User: The target is a DUF982 domain-containing protein from Ensifer: MVESWNKCVIISLPELDGAQIVWTPNKATVLLGENWPAASGVAYFDAVDKCSDAMVGTYPWEQVRVAFIAAIAEAKVTRLR

The starting antibody Fv, numbered sequentially along each chain, is: VH: EVQLQESGPSLVKPSQTLSLTCSVTGDSLMLVVVSWIRKFPGNKLEYMGYIKQNGNAGYHPSLKSRISITRDTSKNQYYLQLNSVTTEDTATYYCASNVLDVWGAGTTVTVSS VL: DIVLTQSPATLSVTPGDSVSLSCRASQSVLIYLHWYQQKSHESPRLLIKYKSTLLSGIPSRFSGSGSGTDFTLSINSVETEDFGMYFCQQTLQVPWTFGGGTKLEIK

Folding the sequences together gives this model.
Amino acid sequence: MVESWNKCVIISLPELDGAQIVWTPNKATVLLGENWPAASGVAYFDAVDKCSDAMVGTYPWEQVRVAFIAAIAEAKVTRLR
Amino acid sequence: EVQLQESGPSLVKPSQTLSLTCSVTGDSLMLVVVSWIRKFPGNKLEYMGYIKQNGNAGYHPSLKSRISITRDTSKNQYYLQLNSVTTEDTATYYCASNVLDVWGAGTTVTVSS
Amino acid sequence: DIVLTQSPATLSVTPGDSVSLSCRASQSVLIYLHWYQQKSHESPRLLIKYKSTLLSGIPSRFSGSGSGTDFTLSINSVETEDFGMYFCQQTLQVPWTFGGGTKLEIK
């Protein structure tokens, strides 16, 4: 069984068609690197760091979700859920 | 694990452009951001800027008019360009991953006539 | 820019001593304060992130504490491999800034 968050995060990014449904730190990492808006602050870099730690098993996956939501708010990315 | 290595000229003349390359090897799956940092004589560190995997870059405000950070995804290489250098740009230049958790070995650049 | 002031500039100790290195920020950086070690002829190495989180592989004799504007790196029973430069760094605001460093040297 593949590990995931208890609740997904759903966002809309300008460069991508359709809603992005994010269940894992892995997907979050890809979006943060490949599809994130230009301006980045403390919440962005915090999410990058926590996703990395979670993927190697040194940080709780549910806390990464919190950090990812903070990065979404900082970047003014549209959150649908 | 990711490894980073800087390369480029060790001597650049004033008013010229400094061009450096950061080559990334190893497991880069978690590589999201590459940054450039320099260390001046006297042990002062300066964060210069970063680039994301999609090419978006951010720069130190004091360098913004003369710095460019770019990348070539096919070569897994990242580039620093600093225009109109002076002797005050003499430093050791580093690239580093993400939140500066992995650093390259550094390359020393002297700006001199 | 947020200025980080490290003190003392040089700290001379004998192996086995316990030491504390200070980093003071010109305004609060919350928990976004990190510590690096740089030995002669090496690149910087991240020791502690977010004021107190020790990176994997860093000896437990290193610890970080503090809050807001005042931060401390502590080394319990200094070993010979610990001599070198120590830098603090803040990541609350871009541009990220570093302290001027503390040189830890053998007495």

Reply: All structures and outcomes here are computed from predicted models of the interface, not measured.

User: What does heavy-chain M30T/K52L do?

Reply: Met30 touches target Ser52, Met55 and Val56, while Lys52 lies against target Tyr44 and hydrogen-bonds to Ser40 and the Pro37 and Ala38 backbone. The variant ranks far lower than the start. Thr30 loses Val56, Leu52 touches Ala39 and Tyr44 without hydrogen bonds, and neighboring contacts disappear. Branched leucine may fit this target loop poorly, though neither substitution is isolated.

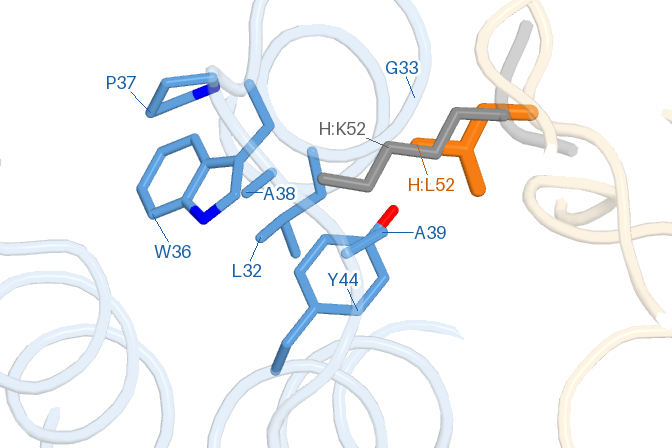
Heavy-chain K52L near target Pro37, Ala38 and Tyr44, with the old side chain gray, the new orange and the target blue. Here and below, any dashes link polar atoms that lie close in one sampled model; the discussion ignores those that don't recur across predictions.

User: And heavy-chain S28T/M30T?

Reply: Ser28 has no steady contact, and Met30 again spans target Ser52, Met55 and Val56. This pair ranks higher and becomes the working design. Thr28 stays free and Thr30 keeps only Ser52 and Met55, so the contacts do not explain the gain. Since both trials share M30T, K52L is the likelier cause of the earlier drop.

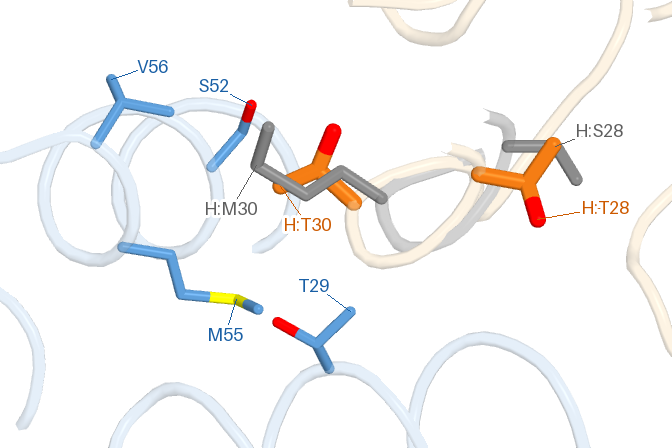
Heavy-chain S28T/M30T near target Ser52, Met55 and Val56.

User: What about heavy-chain Q53V with light-chain Y32L?

Reply: Gln53 shares a backbone hydrogen bond with target Gly33, and Tyr32 rests on target Val42. The calculation strongly disfavors the pair and cannot place the antibody reliably. Valine's branching might strain the backbone at 53, but either substitution could be responsible.

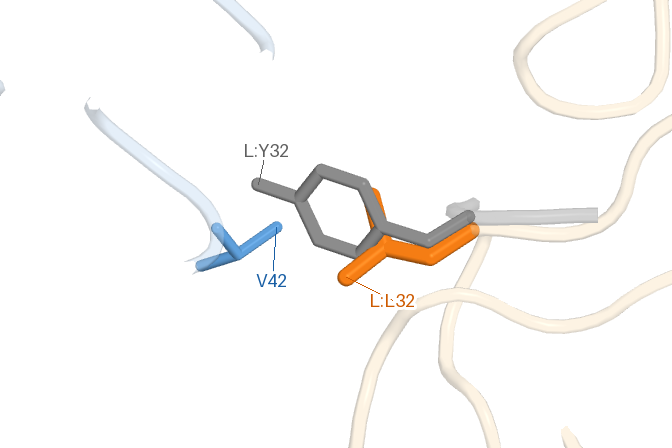
Light-chain Y32L beside target Val42, overlaid on the working design's pose.

User: How does heavy-chain V33A/N54P/N98D with light-chain Y32F fare?

Reply: Val33 touches target Tyr44 and Phe45, Asn54 hydrogen-bonds to the target backbone at Gly33 and Trp36, and Asn98 and Tyr32 meet target Val48 and Val42, respectively. It ranks far lower, with no dependable arrangement. Proline cannot donate a backbone hydrogen bond, which is one plausible cost among several.

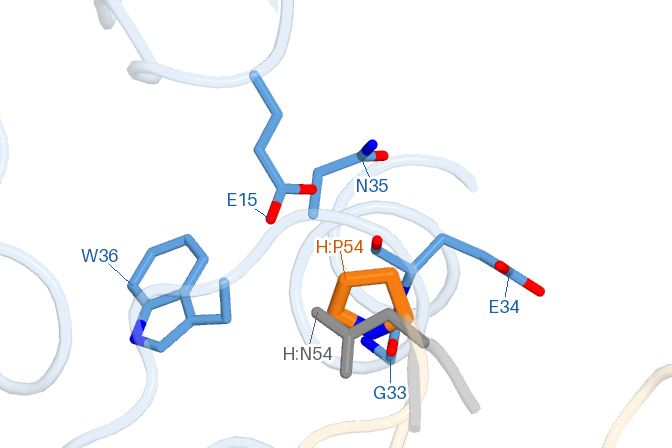
Heavy-chain N54P near target Gly33, Glu34 and Trp36, overlaid on the working design's pose.

User: What about heavy-chain Q53R/V99M/D101S with light-chain T91S?

Reply: Gln53 contacts target Gly33, and Val99 target Phe45 and Asp49. Asp101 has no steady partner, and Thr91 grazes target Val42. The calculation favors this set, making it the working design. Arg53 trades the backbone hydrogen bond for a salt bridge to target Glu34, while the other substituted positions keep their contact patterns. Heavy-chain Val32 and Asn54 lose target Leu32 and Trp36, respectively. Adding a positive charge and removing a negative one plausibly suits this acidic surface, but no single substitution can be credited.

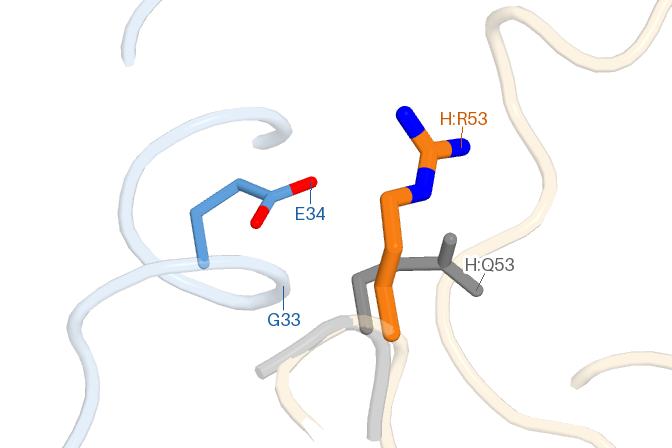
Heavy-chain Q53R beside target Gly33 and Glu34.

User: What happens with heavy-chain Y50H and light-chain K49Y?

Reply: Tyr50 lies against target Phe45, and Lys49 forms salt bridges with target Asp49 and Asp53. The variant falls far below the working design, and its placement is uncertain. Losing the positive charge, shrinking the ring beside Phe45, or both could account for that.

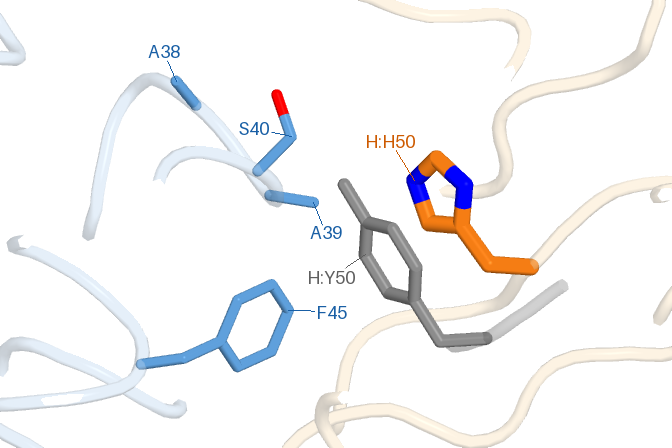
Heavy-chain Y50H near target Ser40 and Phe45.

User: And heavy-chain N56V with light-chain K49N?

Reply: Asn56 touches target Ala38, while Lys49 pairs with those same aspartates. This too is strongly disfavored, leaving no trustworthy contacts to read. The repeated loss of Lys49 suggests that its charge and reach matter, even though it is a framework residue.

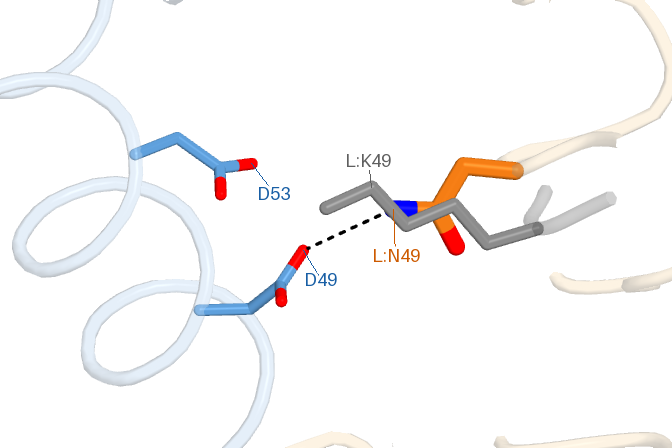
Light-chain K49N beside target Asp49 and Asp53.

User: What does heavy-chain N98G with light-chain Y50W do?

Reply: Asn98 contacts target Val48, and light-chain Tyr50 hydrogen-bonds to target Asp46 and Asp49. The pair ranks much lower. Gly98 makes no steady contact, and Trp50 touches target Asp49, Lys50 and Tyr59 without those hydrogen bonds. A larger ring probably cannot replace a hydroxyl facing carboxylates, and glycine may leave a gap.

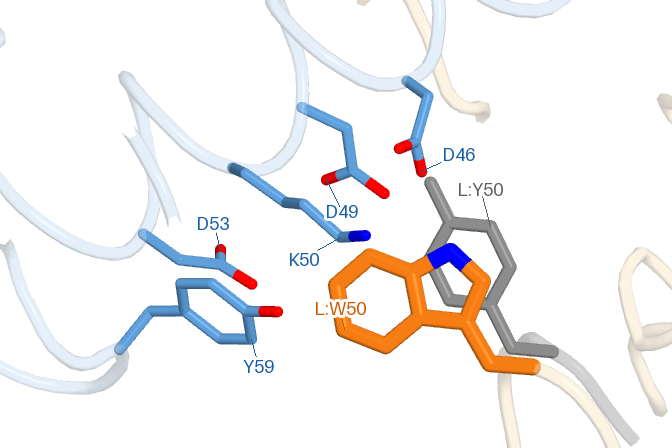
Light-chain Y50W near target Asp46, Asp49, Lys50 and Tyr59.

User: How about light-chain Y32E/W96F?

Reply: Tyr32 sits on target Val42, and Trp96 on target Phe45. The ranking is about the same, so the working design stays. Both replacements keep those partners, although Glu32 approaches the like-charged target Asp46. Added contacts elsewhere, with target Leu32, Tyr44 and Lys50, may offset that repulsion.

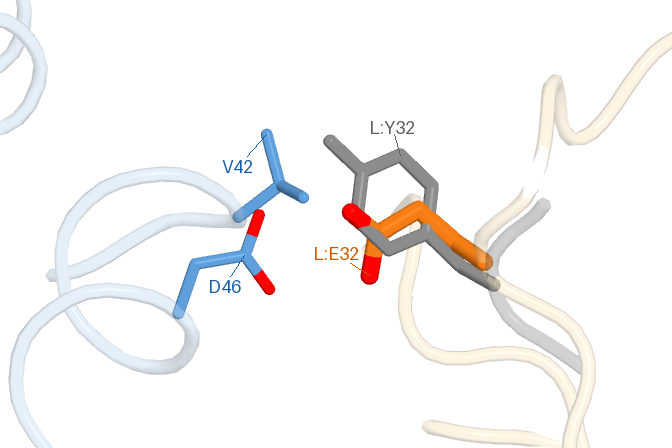
Light-chain Y32E near target Val42 and Asp46.

User: And heavy-chain T30I with light-chain Y32V?

Reply: Thr30 touches target Ser52 and Met55, and Tyr32 target Val42. The calculation disfavors the change. Ile30 additionally reaches target Val56, as methionine does in the start, and Val32 keeps Val42. Reaching Val56 thus brings no evident reward, and the contacts leave the decline unexplained.

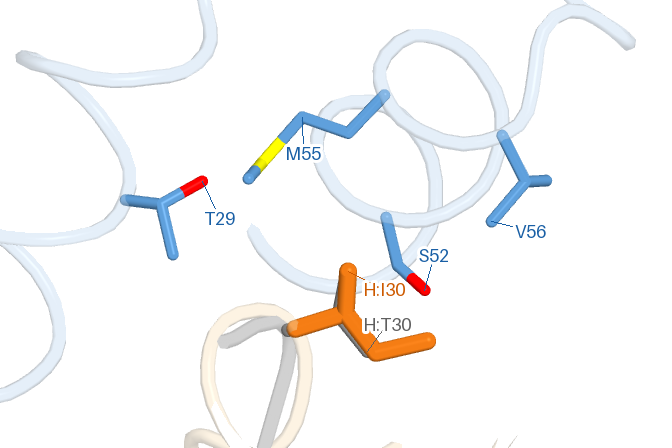
Heavy-chain T30I near target Ser52, Met55 and Val56.

User: What of heavy-chain V32A/V33E/N98D with light-chain Y32F?

Reply: Heavy-chain Val32 and Asn98 touch target Val48, Val33 meets target Phe45, and light-chain Tyr32 meets target Val42. The result ranks far lower, without a reliable docking. A likely problem is placing new carboxylates against hydrophobic residues on an already acidic helix.

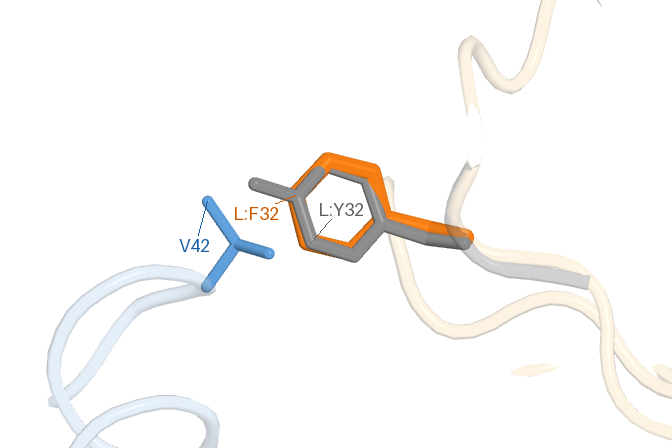
Light-chain Y32F beside target Val42, overlaid on the working design's pose.

User: How does heavy-chain R53Y with light-chain S91D do?

Reply: Arg53 forms the salt bridge to target Glu34, and Ser91 brushes target Val42. The pair is heavily disfavored, and the complex is too uncertain to interpret. Removing a positive charge while adding a negative one probably works against the acidic site.

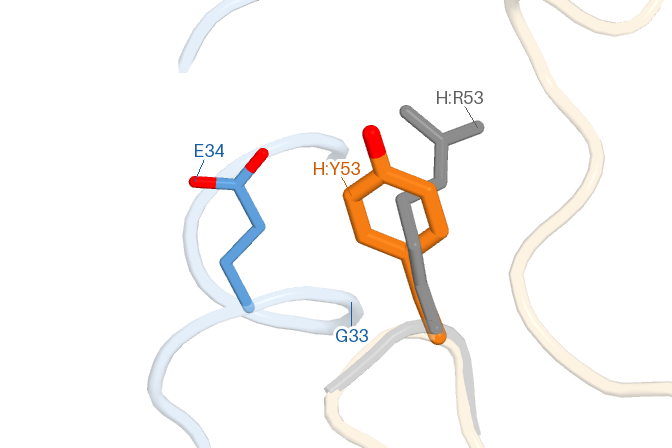
Heavy-chain R53Y beside target Gly33 and Glu34.

User: And heavy-chain Y50V with light-chain Y32V?

Reply: These tyrosines cover target Phe45 and Val42, respectively. The ranking drops sharply, with no settled binding geometry. Light-chain Y32V does less harm alongside heavy-chain T30I, which suggests that losing the ring against Phe45 adds a substantial cost.

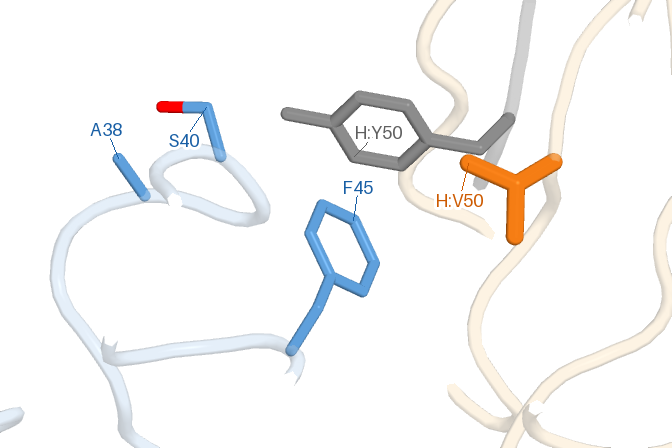
Heavy-chain Y50V near target Ala38, Ser40 and Phe45.

User: What about heavy-chain V32I/K52M?

Reply: Val32 touches target Val48, and Lys52 hydrogen-bonds to target Pro37, Ala38 and Ser40 beside Tyr44. The variant ranks roughly level and is not kept. Ile32 adds target Thr29 and Leu32, while Met52 lies against target Trp36 and Tyr44 without lysine's hydrogen bonds. Heavy-chain Arg53 and Asn54 gain bonds to the target backbone. Flexible methionine may fit better than leucine, or the added contacts may compensate for a loss.

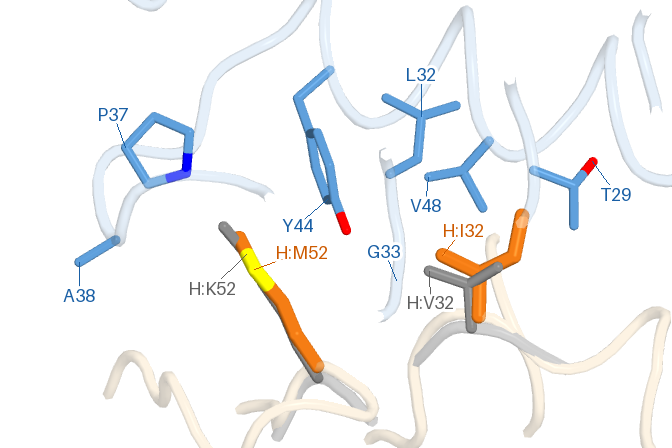
Heavy-chain V32I/K52M near target Thr29, Leu32, Tyr44 and Val48.

User: And heavy-chain K52R/R53K?

Reply: Lys52 engages that same target loop, and Arg53 pairs with target Glu34. The swap makes little difference, so the working design stands. Arg52 hydrogen-bonds to the target backbone from Trp36 through Ala39 and to Ser40 and Tyr44, but Lys53 only skims Gly33 and Glu34. A gain at one position may cancel a loss at the other.

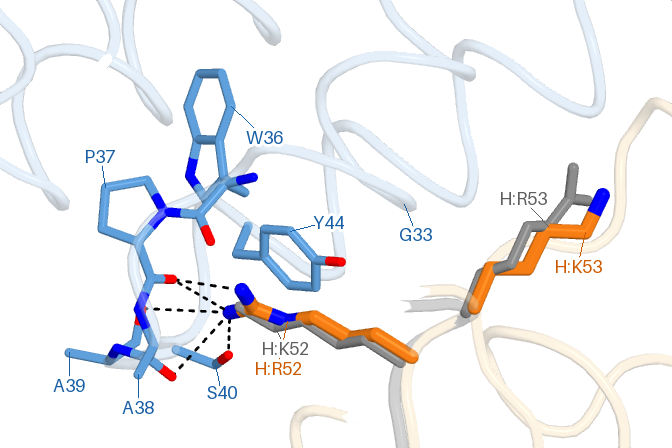
Heavy-chain K52R/R53K near target Gly33, Trp36 through Ser40, and Tyr44.

User: What does heavy-chain V33S/Y50A/K52R with light-chain K49Q do?

Reply: Val33 and Tyr50 contact target Phe45, Lys52 holds the target loop, and Lys49 bridges target Asp49 and Asp53. The calculation strongly disfavors this set and finds no convincing placement. Since Arg52 is tolerated in the previous trial, the smaller residues around Phe45 and the lost light-chain charge are likelier causes.

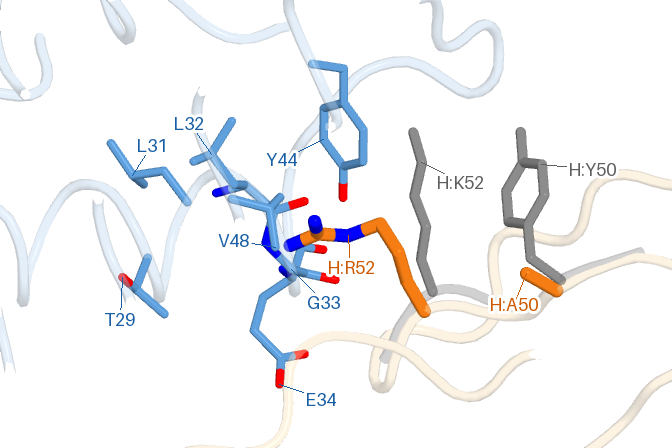
Heavy-chain Y50A/K52R with target Leu32, Gly33 and Tyr44, overlaid on the working design's pose.

User: How about heavy-chain L29T with light-chain V94L?

Reply: Leu29 lightly touches target Thr29 and Met55, and Val94 has no steady contact. The pair ranks higher and becomes the working design. Heavy-chain Thr29 keeps the same faint contacts, while Leu94 just reaches target Ser40 and Phe45. Leucine may help enclose Phe45, but such marginal contacts do not clearly explain the gain.

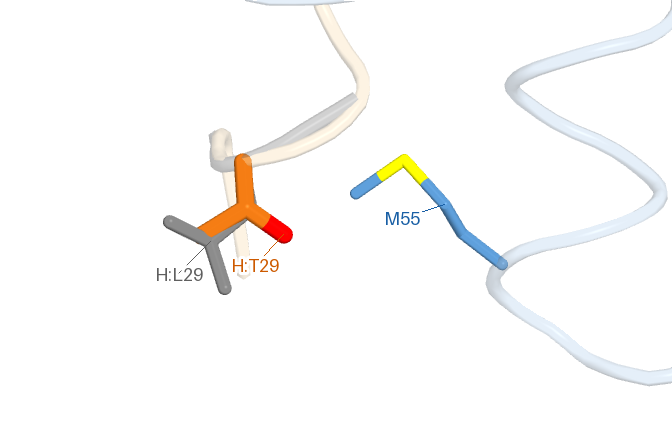
Heavy-chain L29T beside target Met55.

User: And heavy-chain T30S/K52R?

Reply: Thr30 rests against target Ser52 and Met55, and Lys52 bonds to target Pro37, Ala38 and Ser40. The ranking is essentially unchanged, and neither substitution is kept. Ser30 adds a hydrogen bond to target Ser52. Arg52 gains one to the target Ala39 backbone but loses Ser40, which heavy-chain Tyr50 picks up. Extra hydrogen bonds may merely repay the cost of displacing water.

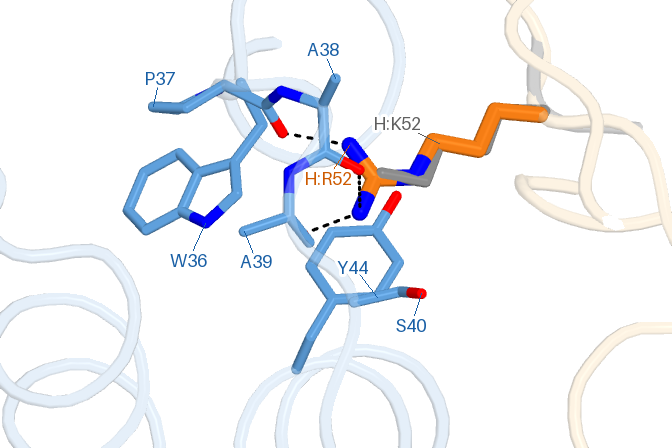
Heavy-chain K52R near target Trp36 through Ser40 and Tyr44.

User: Which design is best overall?

Reply: The one carrying heavy-chain S28T/L29T/M30T/Q53R/V99M/D101S and light-chain T91S/V94L ranks far above the start and has a confidently predicted interface: VH: EVQLQESGPSLVKPSQTLSLTCSVTGDTTTLVVVSWIRKFPGNKLEYMGYIKRNGNAGYHPSLKSRISITRDTSKNQYYLQLNSVTTEDTATYYCASNMLSVWGAGTTVTVSS VL: DIVLTQSPATLSVTPGDSVSLSCRASQSVLIYLHWYQQKSHESPRLLIKYKSTLLSGIPSRFSGSGSGTDFTLSINSVETEDFGMYFCQQSLQLPWTFGGGTKLEIK

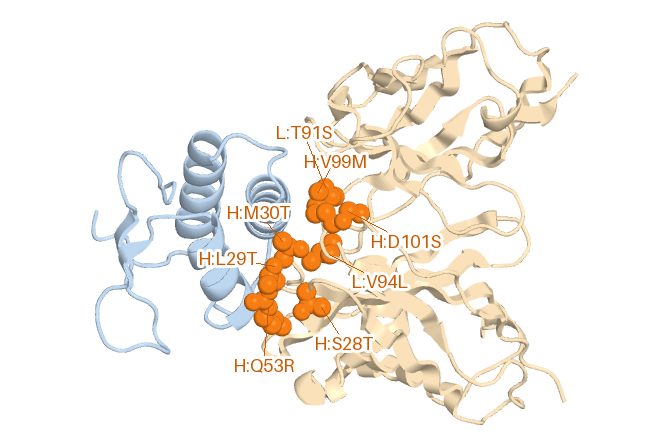
The final complex, with the target pale blue, the binder pale orange and side chains that differ from the start as orange spheres.

User: What does this target want from a binder?

Reply: The predictions favor hydrophobic cover for target Phe45, supplied by heavy-chain Val33, Tyr50 and Met99 and an aromatic residue at light-chain 96. Nearby, heavy-chain Val32 and Asn98 cover target Val48, while light-chain Tyr32 and Leu92 meet target Val42.

They also favor partners for the target's acids: light-chain Lys49 for Asp49 and Asp53, light-chain Tyr50 for Asp46 and Asp49, and heavy-chain Arg53 for Glu34. Heavy-chain 52 appears to suit a long, flexible side chain such as lysine, arginine or methionine, and heavy-chain 30 a small polar one. Heavy-chain Asn54 supplies a backbone hydrogen bond to target Gly33.

Because substitutions always come in groups, these individual preferences are inferences. The predictions argue against stripping side chains from around target Phe45, replacing light-chain Lys49 or Tyr50, placing leucine at heavy-chain 52 or proline at 54, and adding acids at heavy-chain 33 or 98 or light-chain 91.